# Nanobody edits against a DUF4290 domain-containing protein

Target, from the Bacteroidota/Chlorobiota group: MSYDRDILDRKVGRNAQLFAQAIARLDTARARFPYLRILVCLIEKAHPEWTRPEPRPRRVARLAEKMSGGALCPEEVAAVAQARDDERSPRSNGQKVKR

Starting nanobody: QVQLQESGGGLVQPGGSLRLSCAASGSILSNDVVGWYRQAPGKQREPVAISLDEDSTYYAEPVKGRFTISRDNAQNKVYLQMNSLKPEDTAVYYCWLREYSTKRRSWGQGTQVTVSS

Predicted structure:
Amino acid sequence: MSYDRDILDRKVGRNAQLFAQAIARLDTARARFPYLRILVCLIEKAHPEWTRPEPRPRRVARLAEKMSGGALCPEEVAAVAQARDDERSPRSNGQKVKR
Amino acid sequence: QVQLQESGGGLVQPGGSLRLSCAASGSILSNDVVGWYRQAPGKQREPVAISLDEDSTYYAEPVKGRFTISRDNAQNKVYLQMNSLKPEDTAVYYCWLREYSTKRRSWGQGTQVTVSS
């Protein structure tokens, strides 16, 4: 394998990039979900300068798509990132909202 | 590349309903991602309802509980049932498909939905 698959984001690193590619090989959204939560967390921790909430889920999703060579669906990643943001809100623990 | 054609748009009063349909020129496989985006005047195109596979869906917060996406893979069609429509739902609605195997994205031409009293 050549080095044409170099690190796309040095703050996140090569291991996270390989992880994104491995997640993308899982066939269903249910299978990907727990691993996408981890990937999103890694990306967010590597980029604390990305102020939440806007446009952080979209920025995370775009990076995850690029890191996976286009294999991850950015809409899926953004939905996972948004769900994590909602969980971190004090109101989300006791609120049954449509989402 | 798969071609998509939307239908079912139109003018409706607030609180009304519309059903959008999307016909695909090729097979929709169980792991293909299909869905609907919309673009309101002066705004960027945004996802509305996404079927990630036959078992998993995502809805944008403003439409949760009001809109329902469904897919008919046997007939290569995708639907968006839109209930309790509001003026802020006014937009051009686009059908969209991402092939699992190739990762190629296909877009329809869009159908206008206008919610006005």
């Amino acid at each position: 394998m050549s080095y044409d698959r170099d690190i796309l984001d040095r703050k996140v690193g090569r291991n996270a990039q390989l992880f994104a590619q491995a997640i993308a090989r899982l066939d269903t959204a249910r299978a990907r979900f727990p691993y996408l939560r981890i990937l999103v967390c890694l990306i967010e921790k590597a980029h604390p300068e990305w102020t939440r909430p806007e446009p952080r889920p979209r920025r995370v999703a775009r990076l995850a798509e690029k890191m996976s060579g286009g294999a991850l669906c950015p809409e899926e990643v953004a939905a996972v990132a948004q769900a994590r943001d909602d969980e971190r809100s004090p109101r989300s623990n006791g609120q049954k909202v449509k989402r | 590349q798969v071609q998509l054609q939307e239908s079912g748009g139109g003018l409706v009063q607030p609180g009304g309903s519309l059903r959008l349909s999307c016909a695909a020129s090729g097979s929709i496989l169980s792991n293909d991602v299909v869905g609907w985006y919309r673009q309101a005047p002066g705004k960027q195109r945004e996802p509305v309802a996404i079927s990630l596979d036959e078992d998993s869906t995502y809805y944008a917060e403003p439409v949760k509980g009001r809109f329902t996406i469904s897919r008919d893979n046997a007939q290569n069609k995708v639907y968006l049932q839109m209930n309790s429509l509001k003026p802020e739902d006014t937009a051009v609605y686009y059908c969209w498909l991402r092939e699992y195997s190739t990762k190629r994205r296909s877009w329809g031409q869009g159908t206008q939905v206008t919610v006005s009293s």

The target site comprised helical stretches around Ala29–Phe33 and Pro74–Asp86, and loops at Leu26–Asp27 and Gly70–Cys73. The nanobody met it with all three CDRs and framework Tyr37. Numbering is sequential along each chain, without an antibody scheme.

Every structure and every gain, loss or tie described here was computed, not measured. Each variant was built from and compared with the incumbent, the best design so far.

## Asp53Thr/Tyr58Lys

In the binder's CDR2, Asp53 hydrogen-bonded to the backbone of target Ala29, and Tyr58 lay against Ala79. The variant came out far behind in the prediction, with no reliable pose. Losing the ring's nonpolar cover may have hurt, but neither edit was isolated.

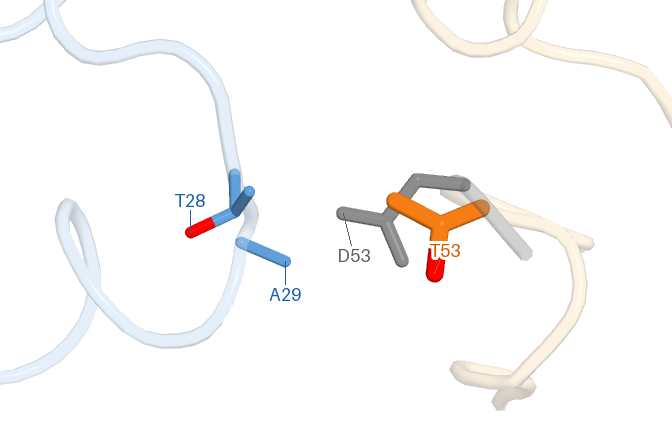
Asp53Thr near target Thr28 and Ala29, with the old side chain gray, the new one orange and target residues blue. These views use one predicted model apiece and draw its polar contacts as dashes; the text follows the consensus of the predictions, so the two can differ.

## Ile50Tyr/Leu52Lys

CDR2 residues Ile50 and Leu52 rested on the target, the first on Glu75 and the second on Ala29 and Glu76. The prediction put this pair far behind and could not place it confidently. Added bulk or charge may have disrupted a close nonpolar fit.

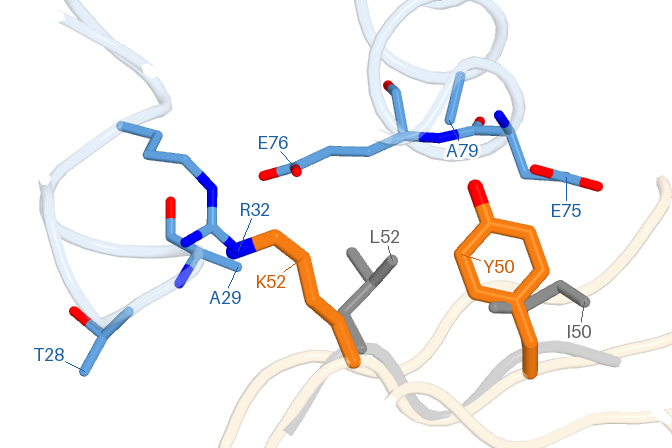
Ile50Tyr/Leu52Lys with target Ala29, Glu75 and Glu76.

## Asp53Tyr/Ser56Thr

Binder Asp53 bonded to the target's Ala29 backbone, while Ser56 only grazed Ala29 and Arg30. This variant came out level, and the incumbent stayed. In a shifted pose, Tyr53 covered target Ala29, Arg30 and Phe33, and Thr56 met Ala79. Lost CDR3 hydrogen bonds to Ala71 and Asp27 perhaps offset that packing.

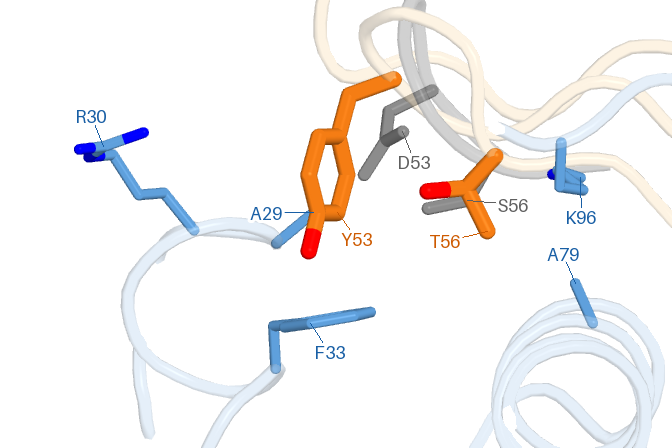
Asp53Tyr/Ser56Thr with target Ala29, Arg30, Phe33 and Ala79.

## Leu52Tyr/Trp96Asn

Binder Leu52 bridged target Ala29 and Glu76, and Trp96 in CDR3 leaned on Glu75. The variant fell far behind in the prediction, without a dependable pose. Crowding at 52 or lost aromatic surface at 96 could each account for this.

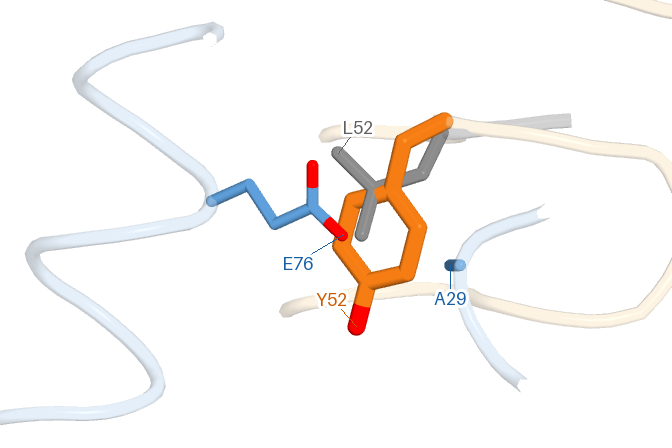
Leu52Tyr beside target Ala29 and Glu76.

## Lys103Arg

Lys103, in the binder's CDR3, touched target Ala71. Arginine came out ahead in the prediction and was carried forward. It packed against Gly70 and Ala71 and hydrogen-bonded to the Gly69 backbone. Its broad guanidinium group probably suited the loop's exposed carbonyls better than lysine's amine.

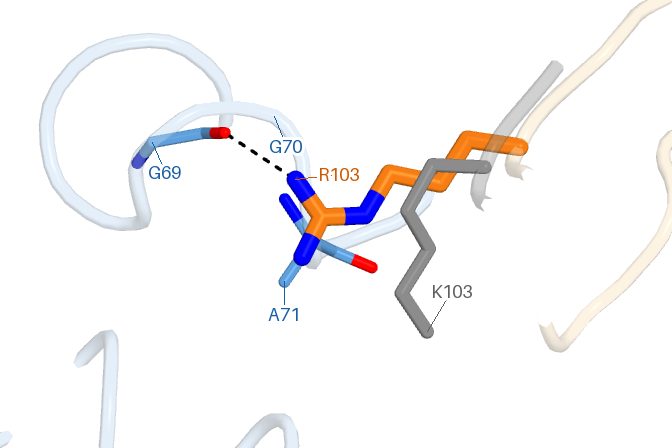
Lys103Arg beside target Gly69, Gly70 and Ala71.

## Arg103Leu

Binder Arg103 held the target's Gly69–Ala71 loop through packing and a backbone bond. With leucine, the design dropped far behind and had no trustworthy predicted pose. Since lysine had also supported the complex, length and positive charge seemed to matter here.

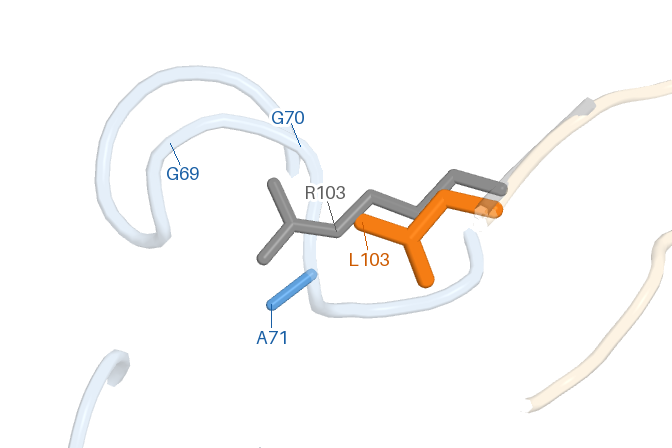
Arg103Leu beside target Gly69, Gly70 and Ala71.

## Asn31Phe

Asn31, in CDR1, hydrogen-bonded to the backbone of target Asp27. The prediction left the variant about even with the incumbent, which was retained. Phe31 found no lasting contact, but the pose moved and binder Asp32 formed a salt bridge with target Arg32, possibly compensating for lost contacts.

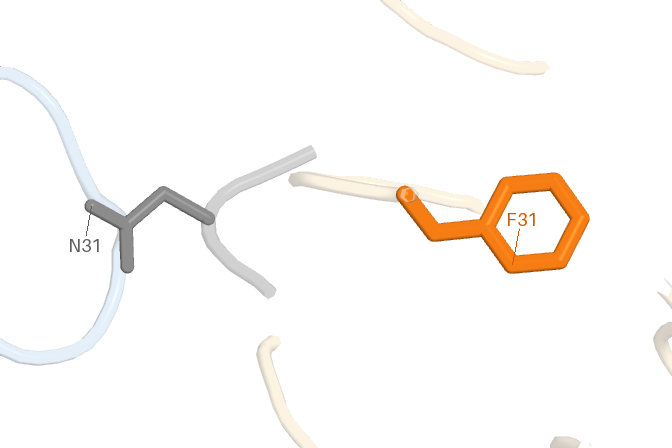
Close-up of Asn31Phe in the binder.

## Leu52Trp/Arg105Gln

Binder Leu52 sat against target Ala29 and Glu76, while Arg105 in CDR3 formed a salt bridge with Glu75. Together the edits came out far behind in the prediction, and the pose was uncertain. Tryptophan may have been too large, and glutamine gave up the charge pairing; their effects could not be separated.

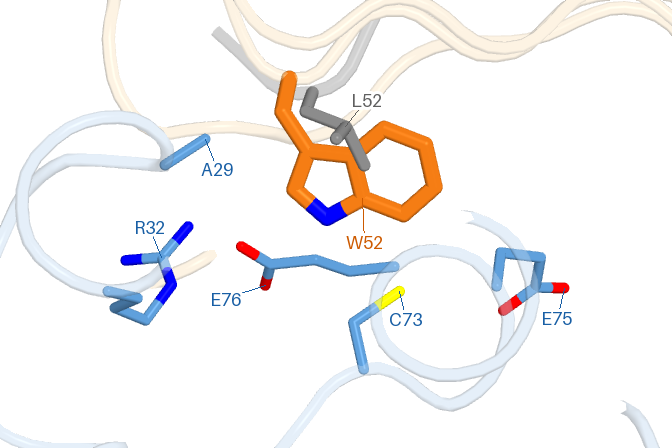
Leu52Trp among target Ala29, Arg32, Cys73, Glu75 and Glu76.

## Asn31Asp

This edit replaced the binder amide that bonded to the target's Asp27 backbone. It landed far behind, with no convincing predicted pose. Phenylalanine had given up the same bond harmlessly, so the likelier problem was a negative charge near Asp27.

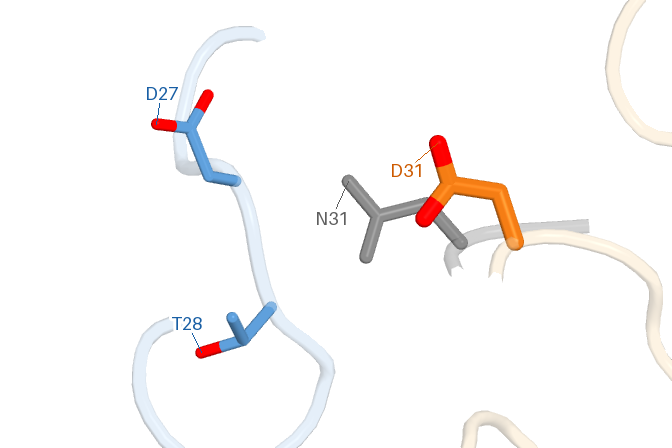
Asn31Asp near target Asp27 and Thr28.

## Asn31His/Arg98Leu

Binder Asn31 bonded to the target's Asp27 backbone. Arg98, in CDR3, bonded to the backbone of Gly70 and Ala71 and lay on Cys73. The prediction placed the variant far behind, its pose unresolved. Leucine could not supply those loop bonds, although histidine may have contributed too.

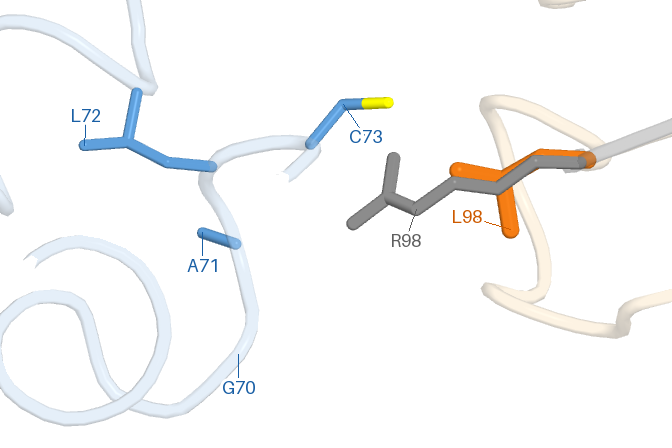
Arg98Leu beside target Gly70, Ala71, Leu72 and Cys73.

## Leu52Arg

Binder Leu52, between target Ala29 and Glu76, was here changed alone. Arginine came out far behind in the prediction and yielded no credible pose. Despite the acidic Glu76, the spot apparently needed compact packing, and target Arg32 may have repelled the new charge.

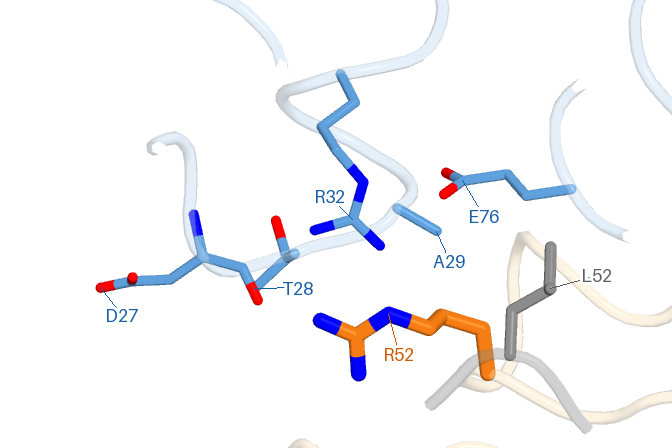
Leu52Arg near target Ala29, Arg32 and Glu76.

## Leu52Asn/Arg98Met

Binder Leu52 contacted target Ala29 and Glu76, and Arg98 engaged Gly70, Ala71 and Cys73. This variant finished behind in the prediction. The pose shifted, Asn52 only brushed Glu76, and Met98 kept Cys73 without the backbone bonds. Weaker contact at both positions plausibly explained the loss.

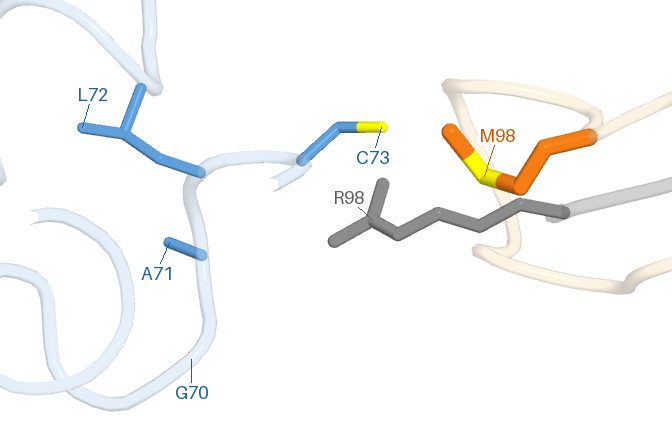
Arg98Met beside target Gly70, Ala71, Leu72 and Cys73.

## Arg98Trp/Arg105Tyr

Binder Arg98 held the target's Gly70 and Ala71 backbone and touched Cys73, while Arg105 paired with Glu75. The variant came out ahead in the prediction and became the incumbent.

In a shifted pose, Trp98 covered target Ala71, Leu72 and Cys73. Tyr105 packed on Pro74 and Glu75 and hydrogen-bonded to the latter. Binder Tyr100 traded its bond to Asp27 for bonds to Arg32 and Glu76, and Arg103 released Gly69 and Gly70. Broad aromatic packing apparently outweighed the lost polar contacts, though neither edit could be credited alone.

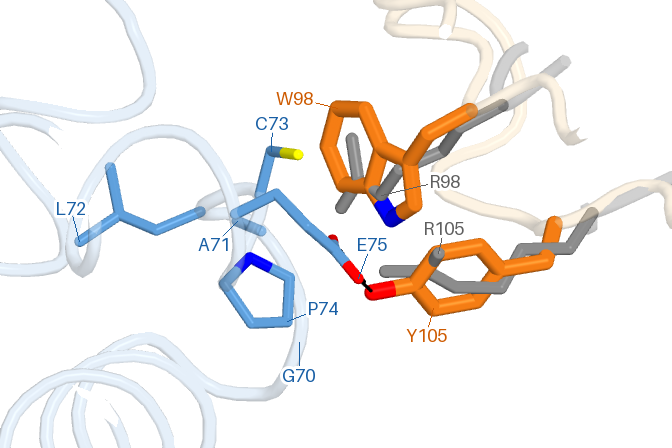
Arg98Trp/Arg105Tyr along target Gly70 through Glu75.

## Val33Ile/Thr57Ser

Val33 in CDR1 touched target Cys73, whereas Thr57 in CDR2 had no persistent target contact. The prediction put the pair ahead, and both edits were kept.

Ile33 reached Glu76 as well as Cys73, while Ser57 remained out of contact. As the pose adjusted, binder Trp96 gained Cys73, Trp98 left Ala71, and Tyr100 exchanged its Glu76 bond for the backbone of Ala24 and Leu26. Isoleucine's extra carbon may have filled a gap, but an indirect effect of serine remained possible.

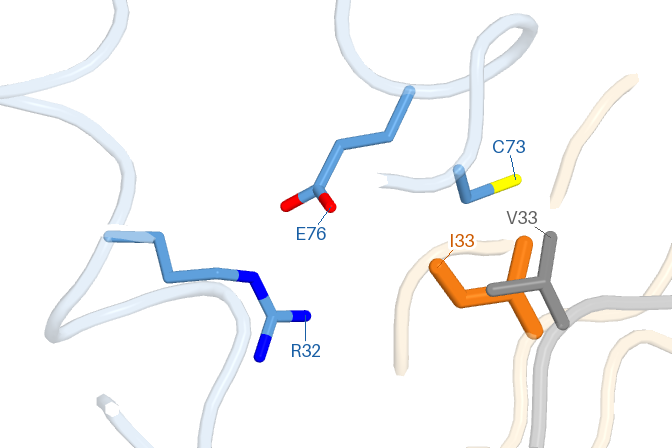
Val33Ile with target Arg32, Cys73 and Glu76.

## Ile33Lys/Leu52Pro

Binder Ile33 and Leu52 both touched target Glu76, along with Cys73 and Ala29 respectively. The variant came out far behind, and the prediction gave no settled pose. Lysine may have put charge into a packed region, and proline may have distorted CDR2.

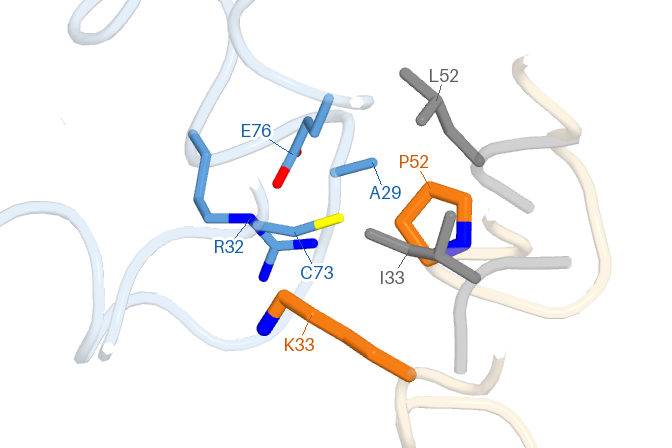
Ile33Lys/Leu52Pro with target Ala29, Arg32, Cys73 and Glu76.

## Trp98Tyr

Binder Trp98 lay across target Leu72 and Cys73. Tyrosine came out behind in the prediction. It kept Cys73 and bonded to the Ala71 backbone but lost Leu72, while binder Ile33 lost Glu76 and Leu52 lost Ala29. The larger ring's coverage seemed worth more than the added hydrogen bond.

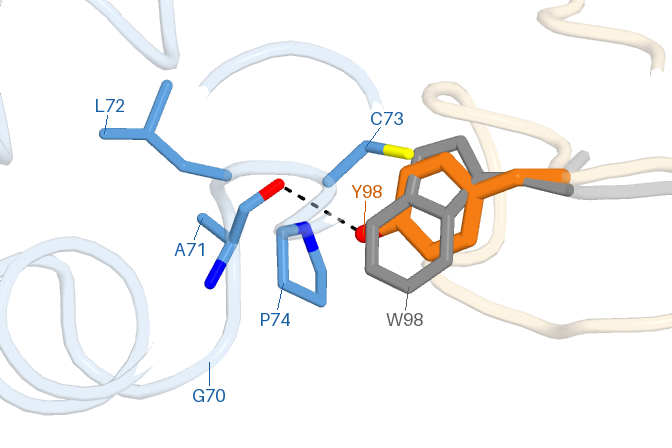
Trp98Tyr beside target Ala71, Leu72 and Cys73.

## Leu52Lys/Tyr100Asp

Binder Leu52 spanned target Ala29 and Glu76. Tyr100, in CDR3, packed against Asp27 and Arg32 and bonded to Arg32 and the backbone of Ala24 and Leu26. The prediction left this variant far behind, with no reliable placement. Aspartate lacked the ring's reach and may have repelled Asp27, but Lys52 could also have been responsible.

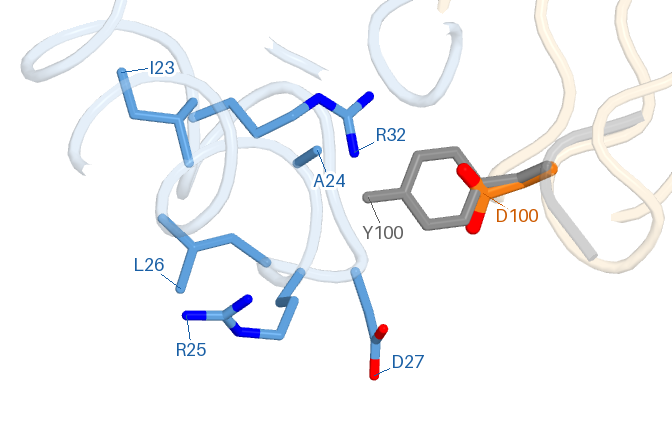
Tyr100Asp near target Ala24, Leu26, Asp27 and Arg32.

## Val33Ile/Thr57Ser/Arg98Trp/Lys103Arg/Arg105Tyr

The best design carried these edits. It came out far ahead of the starting nanobody in the prediction, with a confidently modelled interface.

Final sequence: QVQLQESGGGLVQPGGSLRLSCAASGSILSNDIVGWYRQAPGKQREPVAISLDEDSSYYAEPVKGRFTISRDNAQNKVYLQMNSLKPEDTAVYYCWLWEYSTRRYSWGQGTQVTVSS

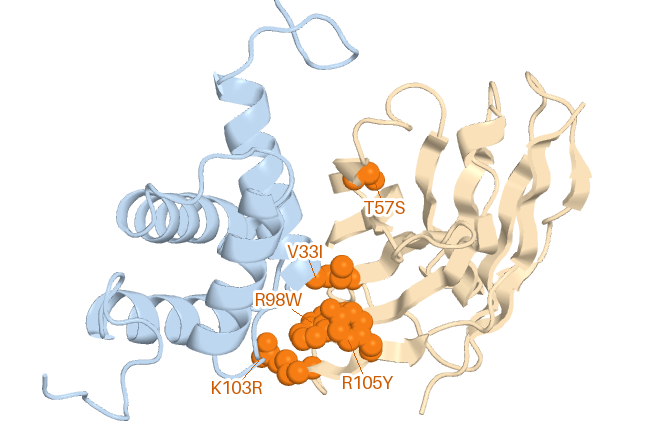
The final complex, with the target pale blue, the binder pale orange and edited side chains as orange spheres.

## What the target wanted

The predictions favored close nonpolar and aromatic packing along target Leu72–Glu76. Binder Ile33, Trp96 and Trp98 surrounded Cys73, with tryptophan preferred to tyrosine at 98. Tyr37, Ile50, Trp96 and Tyr105 enclosed Glu75, with both tyrosines donating hydrogen bonds, so that glutamate did not require a salt bridge.

Beside this patch, the predictions favored compact, nonpolar Leu52 between target Ala29 and Glu76. Every variant replacing it fell behind, although only arginine was tested alone. Tyr100 supplied a ring and hydrogen bonds around target Ala24–Arg32. Position 103 favored a long, positive donor, and in the final model Arg103 bonded to the backbone of Ala24 and Ala71.

Binder positions 31, 53 and 56 tolerated some change. The clearest things to avoid, according to the predictions, were an acid at 31, arginine at 52 and leucine at 103.